The binder covered a surface of a YlxR domain-containing protein from Micrococcales where strands and their adjoining loops lie beside one face of a helix. The patch mixed aliphatic and aromatic side chains with hydroxyl groups and acidic residues.

Target sequence: MRSAEPGARPPSTPSPEPVTGPVRTCVGCRRTGSRSDLLRVVVTGGGSLEPALVVDAARSLPGRGAWLHPDRRCLELAERRRAFGRSLRHAGPLDPGPIGEYLEAWRG

Starting nanobody (VHH) sequence: QVQLVESGGGLVQPGRSLRLSCAASGYPIRVFEMAWYRQAPGKQRELVASIYNNGYTNYADSVKGRFTISRDNGKNTVYLQMNSLKPEDTAVYYCNVDNRDYWGQGTQVTVSS

A model of the two together, with the target as the first chain:
């Protein structure tokens, strides 16, 4: 038997524990989360390589990163908002397909 | 589950070359950051090289110019070509997928006269 909850704000389930450690804002949904729970996405390439979005899992790549919840909805929001280009200061097309494929593999 | 099997290590003289392989199974590796790490006795495991889905690579300063990481997505395999080996390259070498805390047995590389 589950409890019925009228009217509570979505994702407002109280958490008394503050987030300790670095936080980042998801470029898709614009909500903050622990840095450890978000994907770092960067643009790599240039010169002889075509620029591409990659997931920087080790967080070892220099330069600007965009942070994204590992969630297809957040990717869709980021695409609609053209958030990767703005956040990464990259003019020109960026294909989100590899990030989408990564998210499918992430879930198993 | 991804499973990783490292191979290609051995005992070699300084200045020689070895090629390590990492065979992955369970999931295609093509979308993941793949990496080689190494651990010498009494030291912490350290990053040696990374390769990203678009072919971009990153190397530790101590191996840059001597080691080359590559991947063959069709064989679901990652390689580390190690040239001009030095005694300080002696370590157990491990491959890693997506910076996850999962480590196989590794492969021993020993560079000694």
């Amino acid at each position: 038997m589950r409890s019925a909850e009228p009217g509570a704000r979505p994702p407002s389930t109280p958490s008394p524990e503050p987030v300790t450690g670095p936080v980042r804002t998801c470029v898709g949904c614009r909500r903050t989360g622990s840095r450890s729970d978000l994907l770092r996405v960067v643009v790599t390439g240039g010169g002889s390589l075509e620029p591409a979005l990659v997931v920087d899992a080790a967080r070892s790549l220099p330069g600007r990163g965009a942070w994204l919840h590992p969630d297809r909805r957040c990717l869709e929001l980021a695409e609609r908002r053209r958030a990767f280009g703005r956040s990464l200061r990259h003019a020109g097309p960026l294909d989100p397909g590899p990030i989408g494929e990564y998210l499918e593999a992430w879930r198993g | 589950q991804v499973q990783l099997v490292e191979s290609g290590g051995g005992l070699v003289q300084p200045g020689r070359s070895l090629r390590l392989s990492c065979a992955a199974s369970g999931y295609p590796i093509r979308v993941f950051e793949m990496a080689w790490y190494r651990q010498a006795p009494g030291k912490q495991r350290e990053l040696v090289a990374s390769i990203y889905n678009n072919g971009y690579t990153n190397y530790a300063d101590s191996v840059k110019g001597r080691f080359t990481i590559s991947r063959d997505n069709g064989k679901n395999t990652v390689y580390l070509q190690m040239n001009s080996l030095k005694p300080e390259d002696t370590a157990v070498y491990y491959c890693n997928v997506d910076n996850r805390d999962y480590w196989g047995q590794g492969t021993q590389v020993t560079v000694s006269s």

All structures were computed, and every effect on binding was judged from a prediction model's assessment of the interface, with nothing measured. Residues are numbered sequentially along each chain, without an antibody scheme. All substitutions were in the binder, and the starting design served as the first lead.

## Candidate 1: F32V and N99V

Combining F32V in CDR1 with N99V in CDR3 was predicted to diminish binding sharply. Binder F32 had rested against target Y102 and A105, while N99 had contacted target A57 and A58 and hydrogen-bonded to the A57 backbone. A valine side chain cannot form that bond, but the variant could not be placed reliably, and neither substitution could be singled out.

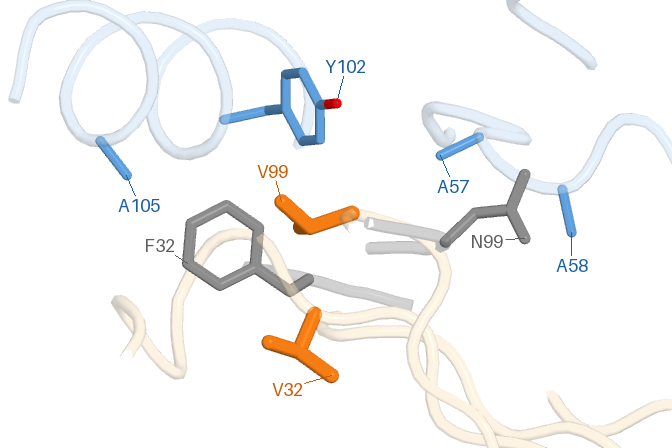
F32V and N99V are shown with old side chains in gray, new ones in orange, and target A57, A58, Y102 and A105 in blue. These views use one predicted model apiece and draw its polar contacts as dashes; only those that persist from model to model count as bonds in the text.

## Candidate 2: F32G

F32G scored above the starting design and became the current lead. Removing the ring gave up packing against target Y102 and A105, leaving glycine only grazing Y102, and binder D98 lost its hydrogen bond to that tyrosine. These losses did not explain the gain, although glycine may have let CDR1 settle more easily beside the helix.

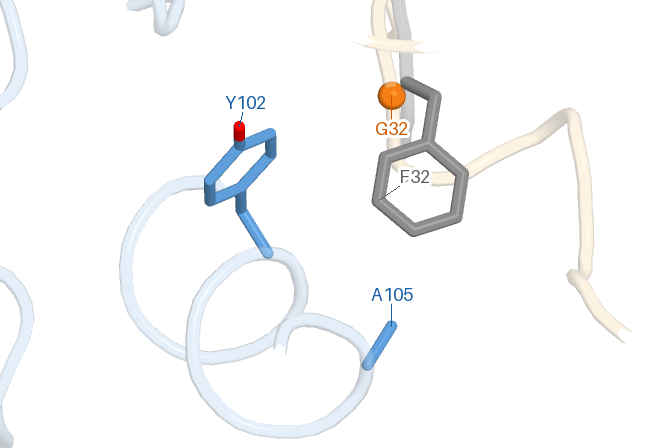
F32G is shown beside target Y102 and A105.

## Candidate 3: Y52S

With Y52S in CDR2, the design ranked far lower than the current lead. The tyrosine had lain against target V54 and L61 and hydrogen-bonded to S60, whereas the variant had no dependable binding mode. Serine retains a hydroxyl but probably lacked the reach and nonpolar surface for these roles.

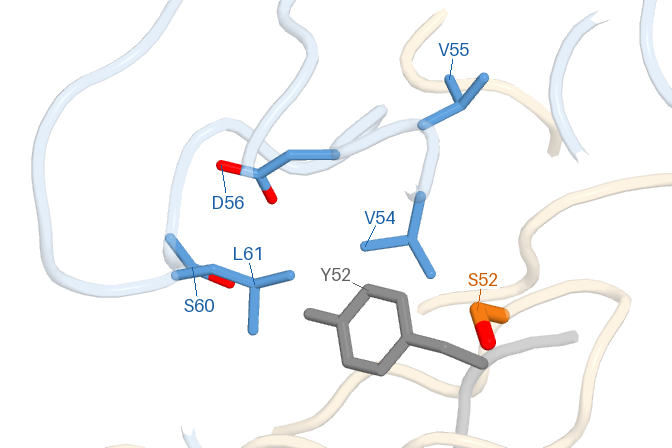
Y52S appears with target V54, D56, S60 and L61.

## Candidate 4: E33D and N58Q

E33D in CDR1 and N58Q in CDR2 were together expected to reduce affinity greatly. Binder E33 had hydrogen-bonded to the backbone of target A57 and A58, despite the nearby negative charge of target D56, and binder N58 had touched target L61. The shorter aspartate may have fallen short of the backbone, but the variant's placement was uncertain and the two effects were inseparable.

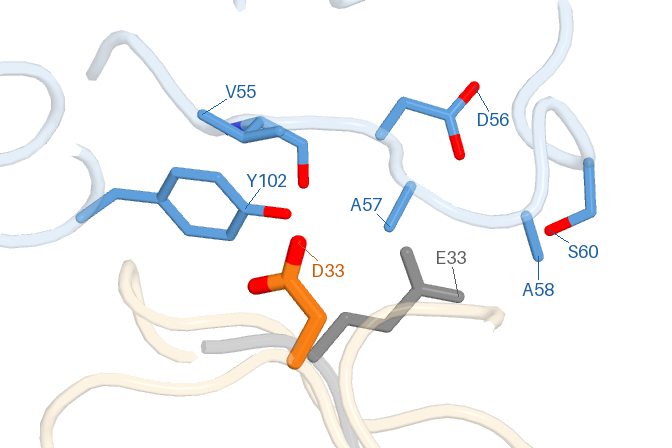
E33D is overlaid on the earlier design's pose near target D56, A57 and A58.

## Candidate 5: V31T and Y56D

The candidate carrying V31T in CDR1 and Y56D in CDR2 scored far below the current lead. Binder V31 had contacted target E101, and Y56 had covered target T44, L49 and L61. No convincing complex emerged. Both substitutions added polarity where side chains had been packing, which may have been unfavorable at either site.

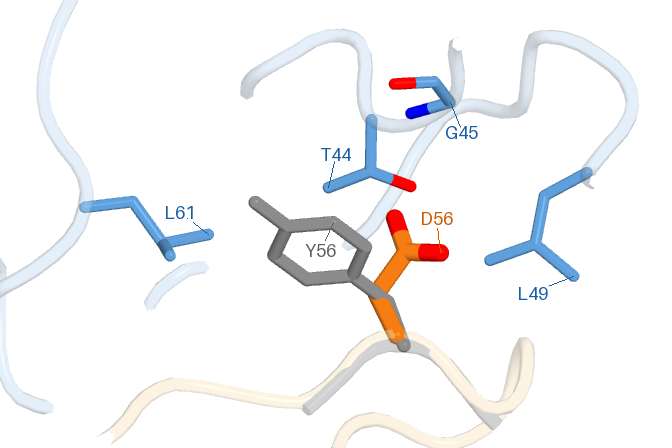
Y56D is superimposed on the earlier pose beside target T44, L49 and L61.

## Candidate 6: Y27I and N53P

Y27I in CDR1 with N53P in CDR2 was predicted to boost binding, and both joined F32G in the current lead. Binder Y27 had leaned on target A105, whereas isoleucine made no lasting contact. Binder N53 had brushed target L53, V54 and P98, and proline brushed only V54.

Elsewhere, binder V31 gained packing against target Y102 and binder D98 recovered its hydrogen bond to it, while binder N54 lost contact with target V54. The benefit may therefore have been indirect, through a repositioned CDR1 or a CDR2 stiffened by proline, but neither substitution was tested alone.

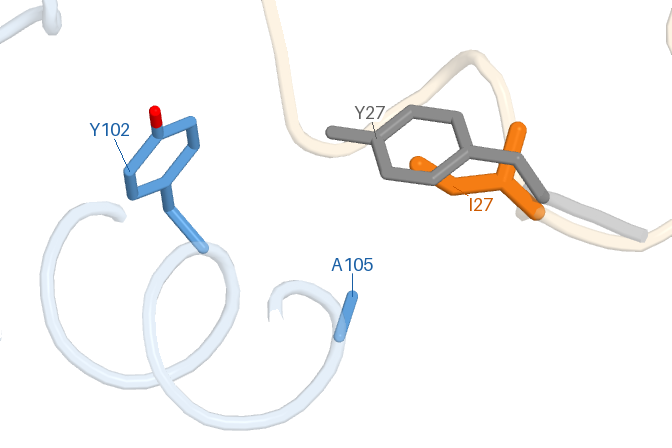
Y27I is drawn with target Y102 and A105.

## Candidate 7: D98N

D98N in CDR3 ranked far lower than the new lead. Asparagine still lay against target Y102 and, along with binder R100, reached target W106, but the hydrogen bond to Y102 disappeared. Binder V31 also lost contact with Y102, and binder N99 lost its bond to the target A57 backbone. The carboxylate, a stronger acceptor than an amide, may have helped hold this group of contacts together.

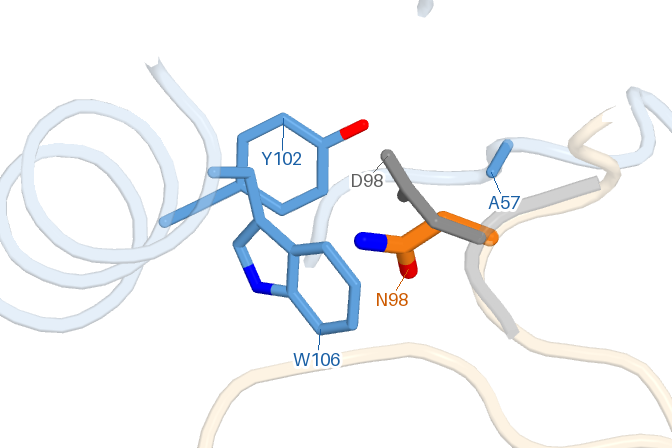
D98N is shown among target A57, Y102 and W106.

## Candidate 8: Y52S and Y56W

Pairing Y52S with Y56W was expected to reduce affinity substantially. The two binder tyrosines had shared target L61 and between them covered T44, L49 and V54. The variant found no reliable orientation, as with Y52S alone, so the larger ring offered no rescue and its own effect remained unknown.

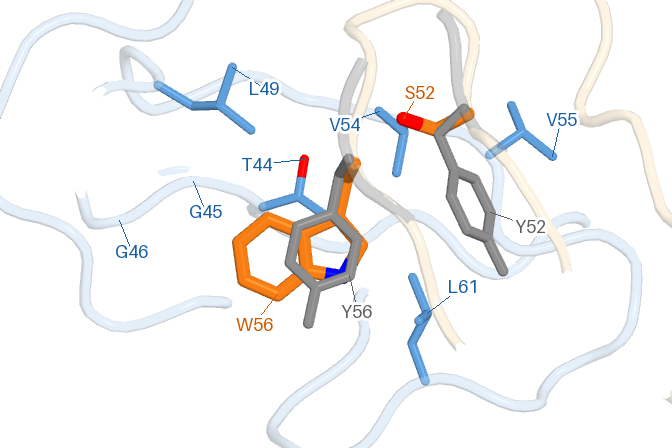
Y52S and Y56W are laid onto the earlier pose with target T44, L49, V54 and L61.

## Candidate 9: V31I and Y56N

Together, V31I and Y56N scored far below the current lead. Binder V31 had fitted against target E101 and Y102, and Y56 against target T44, L49 and L61. Isoleucine may have crowded the helix, or asparagine left the leucines uncovered, but the modelled complex was too uncertain to tell.

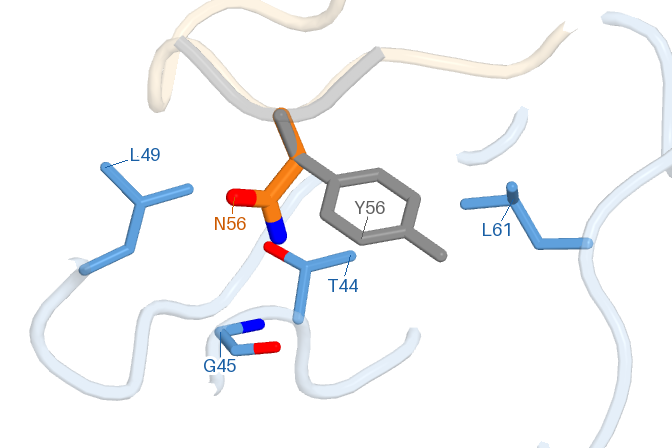
Y56N is overlaid on the earlier pose near target T44, L49 and L61.

## Candidate 10: V31R

V31R was predicted to diminish binding markedly. Arginine kept the contact with target E101 but lost that with Y102, and the binder shifted, bringing its E33 against target A58 and its R100 against target W106. Despite the opposite charges, no salt bridge to E101 appeared, suggesting that compact packing mattered more here than charge.

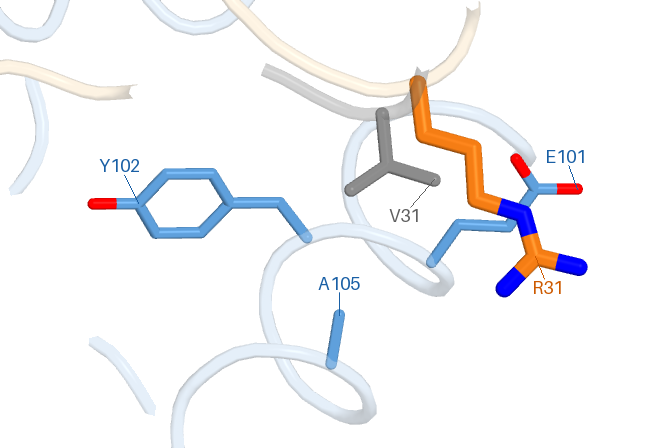
V31R appears beside target E101, Y102 and A105.

## Candidate 11: V31L

The V31L candidate ranked far lower than the current lead. Like arginine, leucine contacted target E101 but not Y102. Because it preserved the nonpolar character of the position, the result pointed to shape, with the short, β-branched valine apparently fitting the helix better.

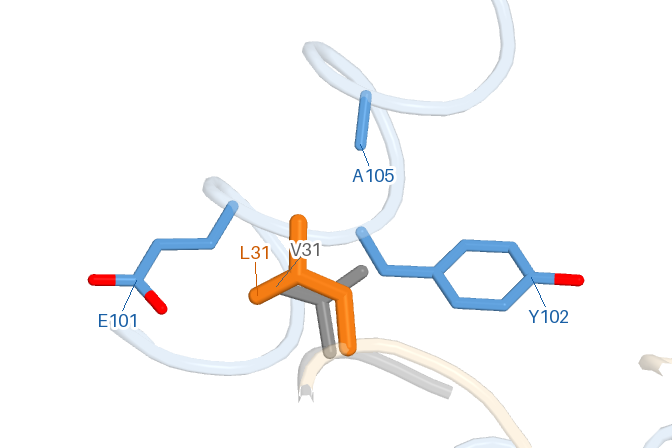
V31L is drawn with target E101, Y102 and A105.

## Candidate 12: E33Y

E33Y was expected to reduce affinity severely. It removed the like-charge pairing with target D56, but also the carboxylate that had bonded to the backbone of target A57 and A58, and the binder could no longer be positioned with confidence. Those bonds probably outweighed any repulsion, although the ring's bulk may also have interfered.

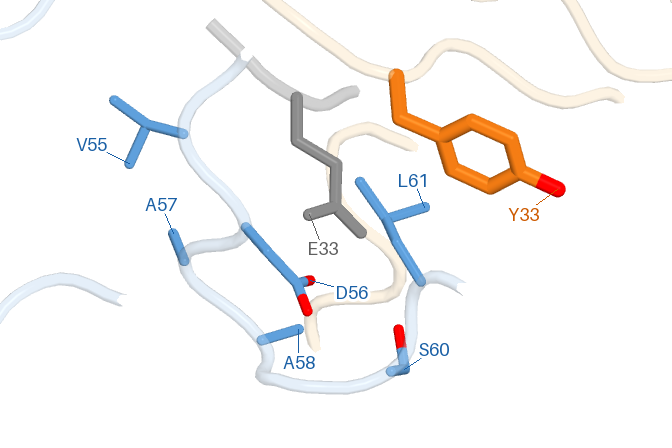
E33Y is shown near target D56, A57, A58 and S60.

## Candidate 13: I29L and D98N

I29L in CDR1, combined with D98N, scored far below the current lead. Binder position 29 had no persistent target contact before or after. N98 touched target Y102 without the hydrogen bond, and binder V31 again lost Y102, although binder Y52 gained a bond to target D56. The resemblance to candidate 7 suggested that D98N was enough to account for the drop.

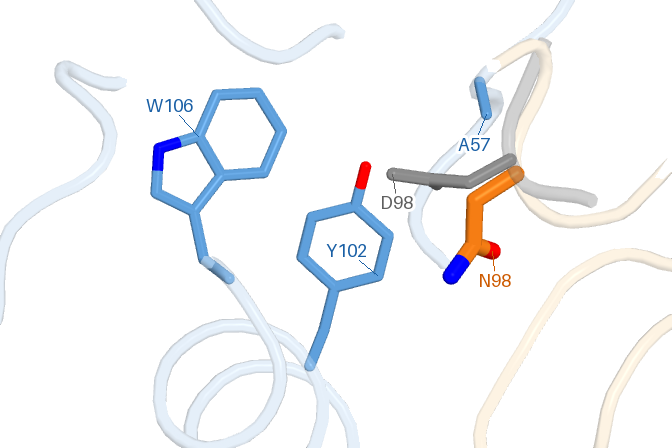
D98N appears with target A57, Y102 and W106.

## Candidate 14: Y52R and Y56N

Introducing Y52R and Y56N was predicted to diminish binding greatly. The pair removed both rings from the patch around target L49, V54 and L61, along with the hydroxyl that had bonded to target S60, and no trustworthy arrangement resulted. Charged and polar replacements probably suited this largely nonpolar surface poorly.

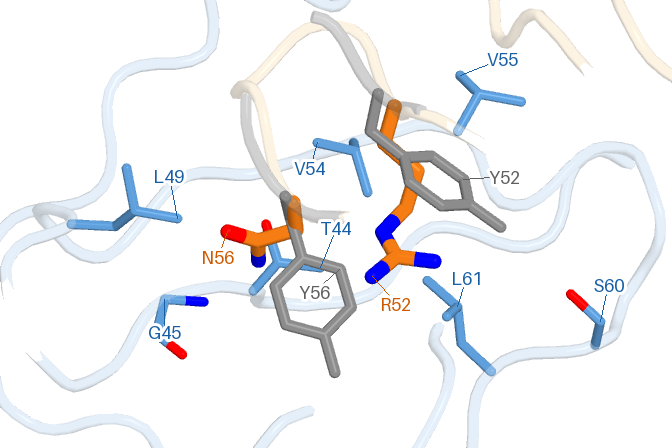
Y52R and Y56N are superimposed on the earlier pose with target T44, L49, V54, S60 and L61.

## Candidate 15: Y56L

On its own, Y56L ranked far lower than the current lead. Tyrosine had spanned target T44, L49 and L61, while the leucine variant lacked a well-defined position on the target. Hydrophobicity alone thus seemed insufficient, and the broad, flat ring may have been needed to bridge these residues.

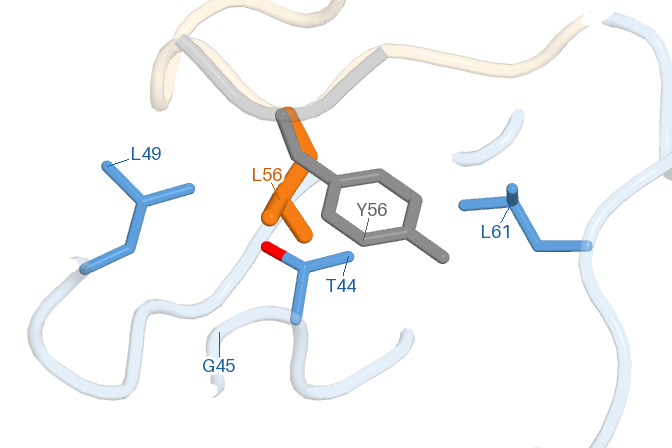
Y56L is laid onto the earlier pose beside target T44, L49 and L61.

## Candidate 16: Y56E

Y56E was expected to reduce affinity by a wide margin. The tyrosine's packing against target T44, L49 and L61 gave way to an uncertain interface. Glutamate offers no ring, and burying its charge beside two leucines would probably have been costly.

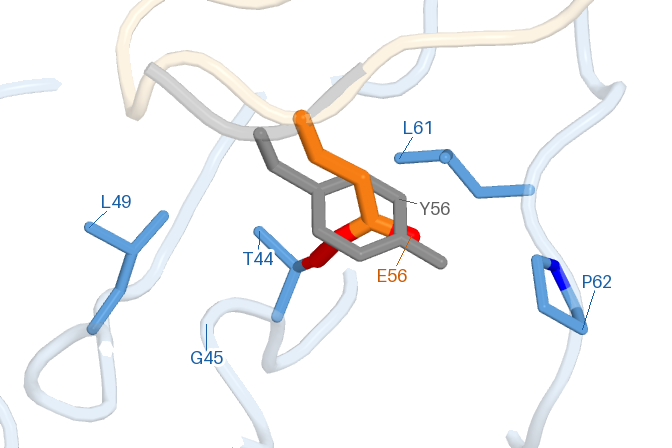
Y56E is shown near target T44, L49, L61 and P62.

## Candidate 17: Y52V and D98Y

With Y52V and D98Y, the design scored far below the current lead and had no credible docking arrangement. Valine could not reproduce the hydrogen bond from binder Y52 to target S60, while the new tyrosine replaced the small carboxylate that had bonded to target Y102. Either change could have contributed.

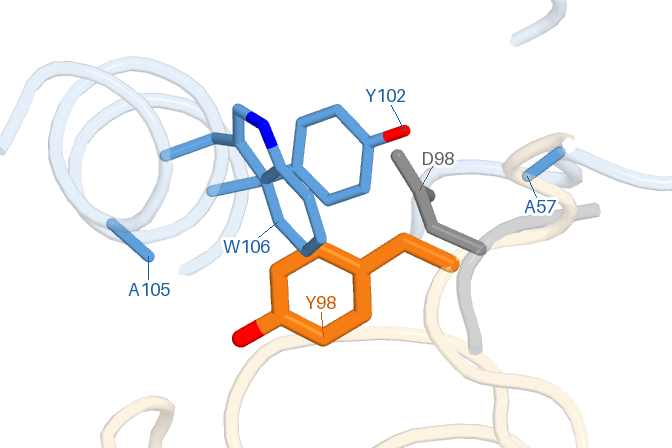
D98Y is drawn among target A57, Y102, A105 and W106.

## Candidate 18: D98Y and N99V

The adjacent CDR3 substitutions D98Y and N99V were predicted to diminish binding steeply. Binder Y98 lay against target Y102 and A105, and V99 against target A57 and A58, but the hydrogen bonds to Y102 and the A57 backbone were gone. Binder E33 and R100 gained packing with target A58 and W106, respectively, and binder Y52 bonded to target D56. These additions apparently did not make up for the lost CDR3 bonds.

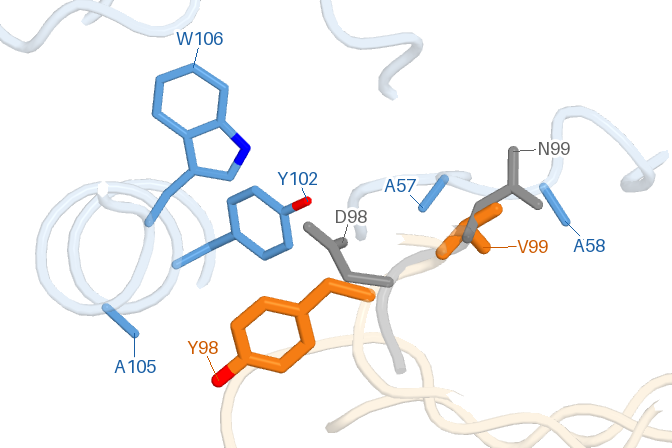
D98Y and N99V appear with target A57, A58, Y102, A105 and W106.

## Candidate 19: V31L and D98Q

V31L together with D98Q ranked far lower than the current lead. Both original residues had engaged target Y102, valine by packing and aspartate also by a hydrogen bond, and the variant could not be placed reliably. V31L had already been unfavorable alone, so the part played by the longer, neutral glutamine was unresolved.

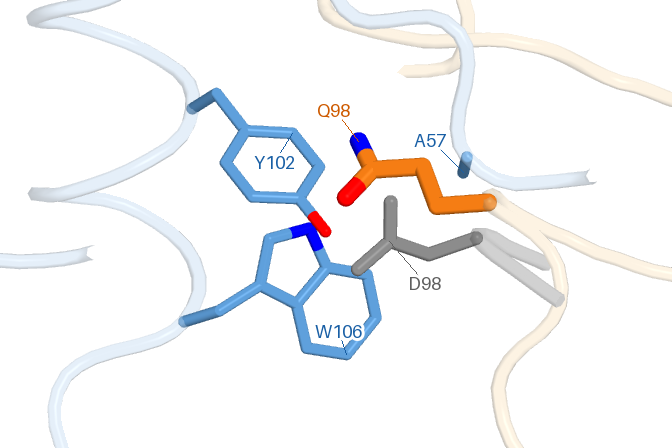
D98Q is shown beside target A57, Y102 and W106.

## Final design and target preferences

The best design was candidate 6, carrying Y27I, F32G and N53P. It ranked far higher than the starting nanobody, and its interface was predicted with moderate confidence.

Final sequence: QVQLVESGGGLVQPGRSLRLSCAASGIPIRVGEMAWYRQAPGKQRELVASIYPNGYTNYADSVKGRFTISRDNGKNTVYLQMNSLKPEDTAVYYCNVDNRDYWGQGTQVTVSS

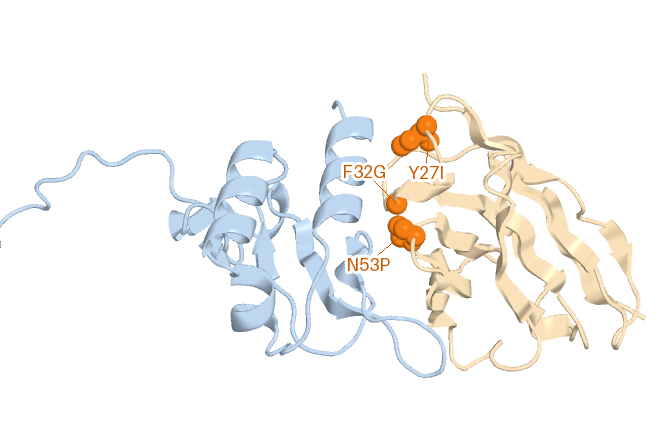
The final complex is shown with the target in pale blue, the binder in pale orange, and side chains that differ from the start as orange spheres.

The predictions favored a binder that engaged three neighboring parts of this target. Over the largely nonpolar patch of target T44, L49, V54 and L61, they favored tyrosines at binder positions 52 and 56, with Y52 also bonding to target S60. Binder N54 and N58 added contacts with target T44 and L61, respectively, though neither was varied alone. At the target A57–A58 loop, they favored polar side chains able to reach the backbone, as binder E33 and N99 did, although N99 was changed only in pairs. At the helix, they favored a compact valine at binder position 31 against target E101 and Y102, and an aspartate at 98 hydrogen-bonding to Y102.

Changes to avoid were removal of either CDR2 tyrosine ring, longer side chains at 31, a bulky ring at 33, and loss of the carboxylate at 98. The predicted gains came from binder positions beside these main contacts: glycine at 32, and isoleucine at 27 together with proline at 53.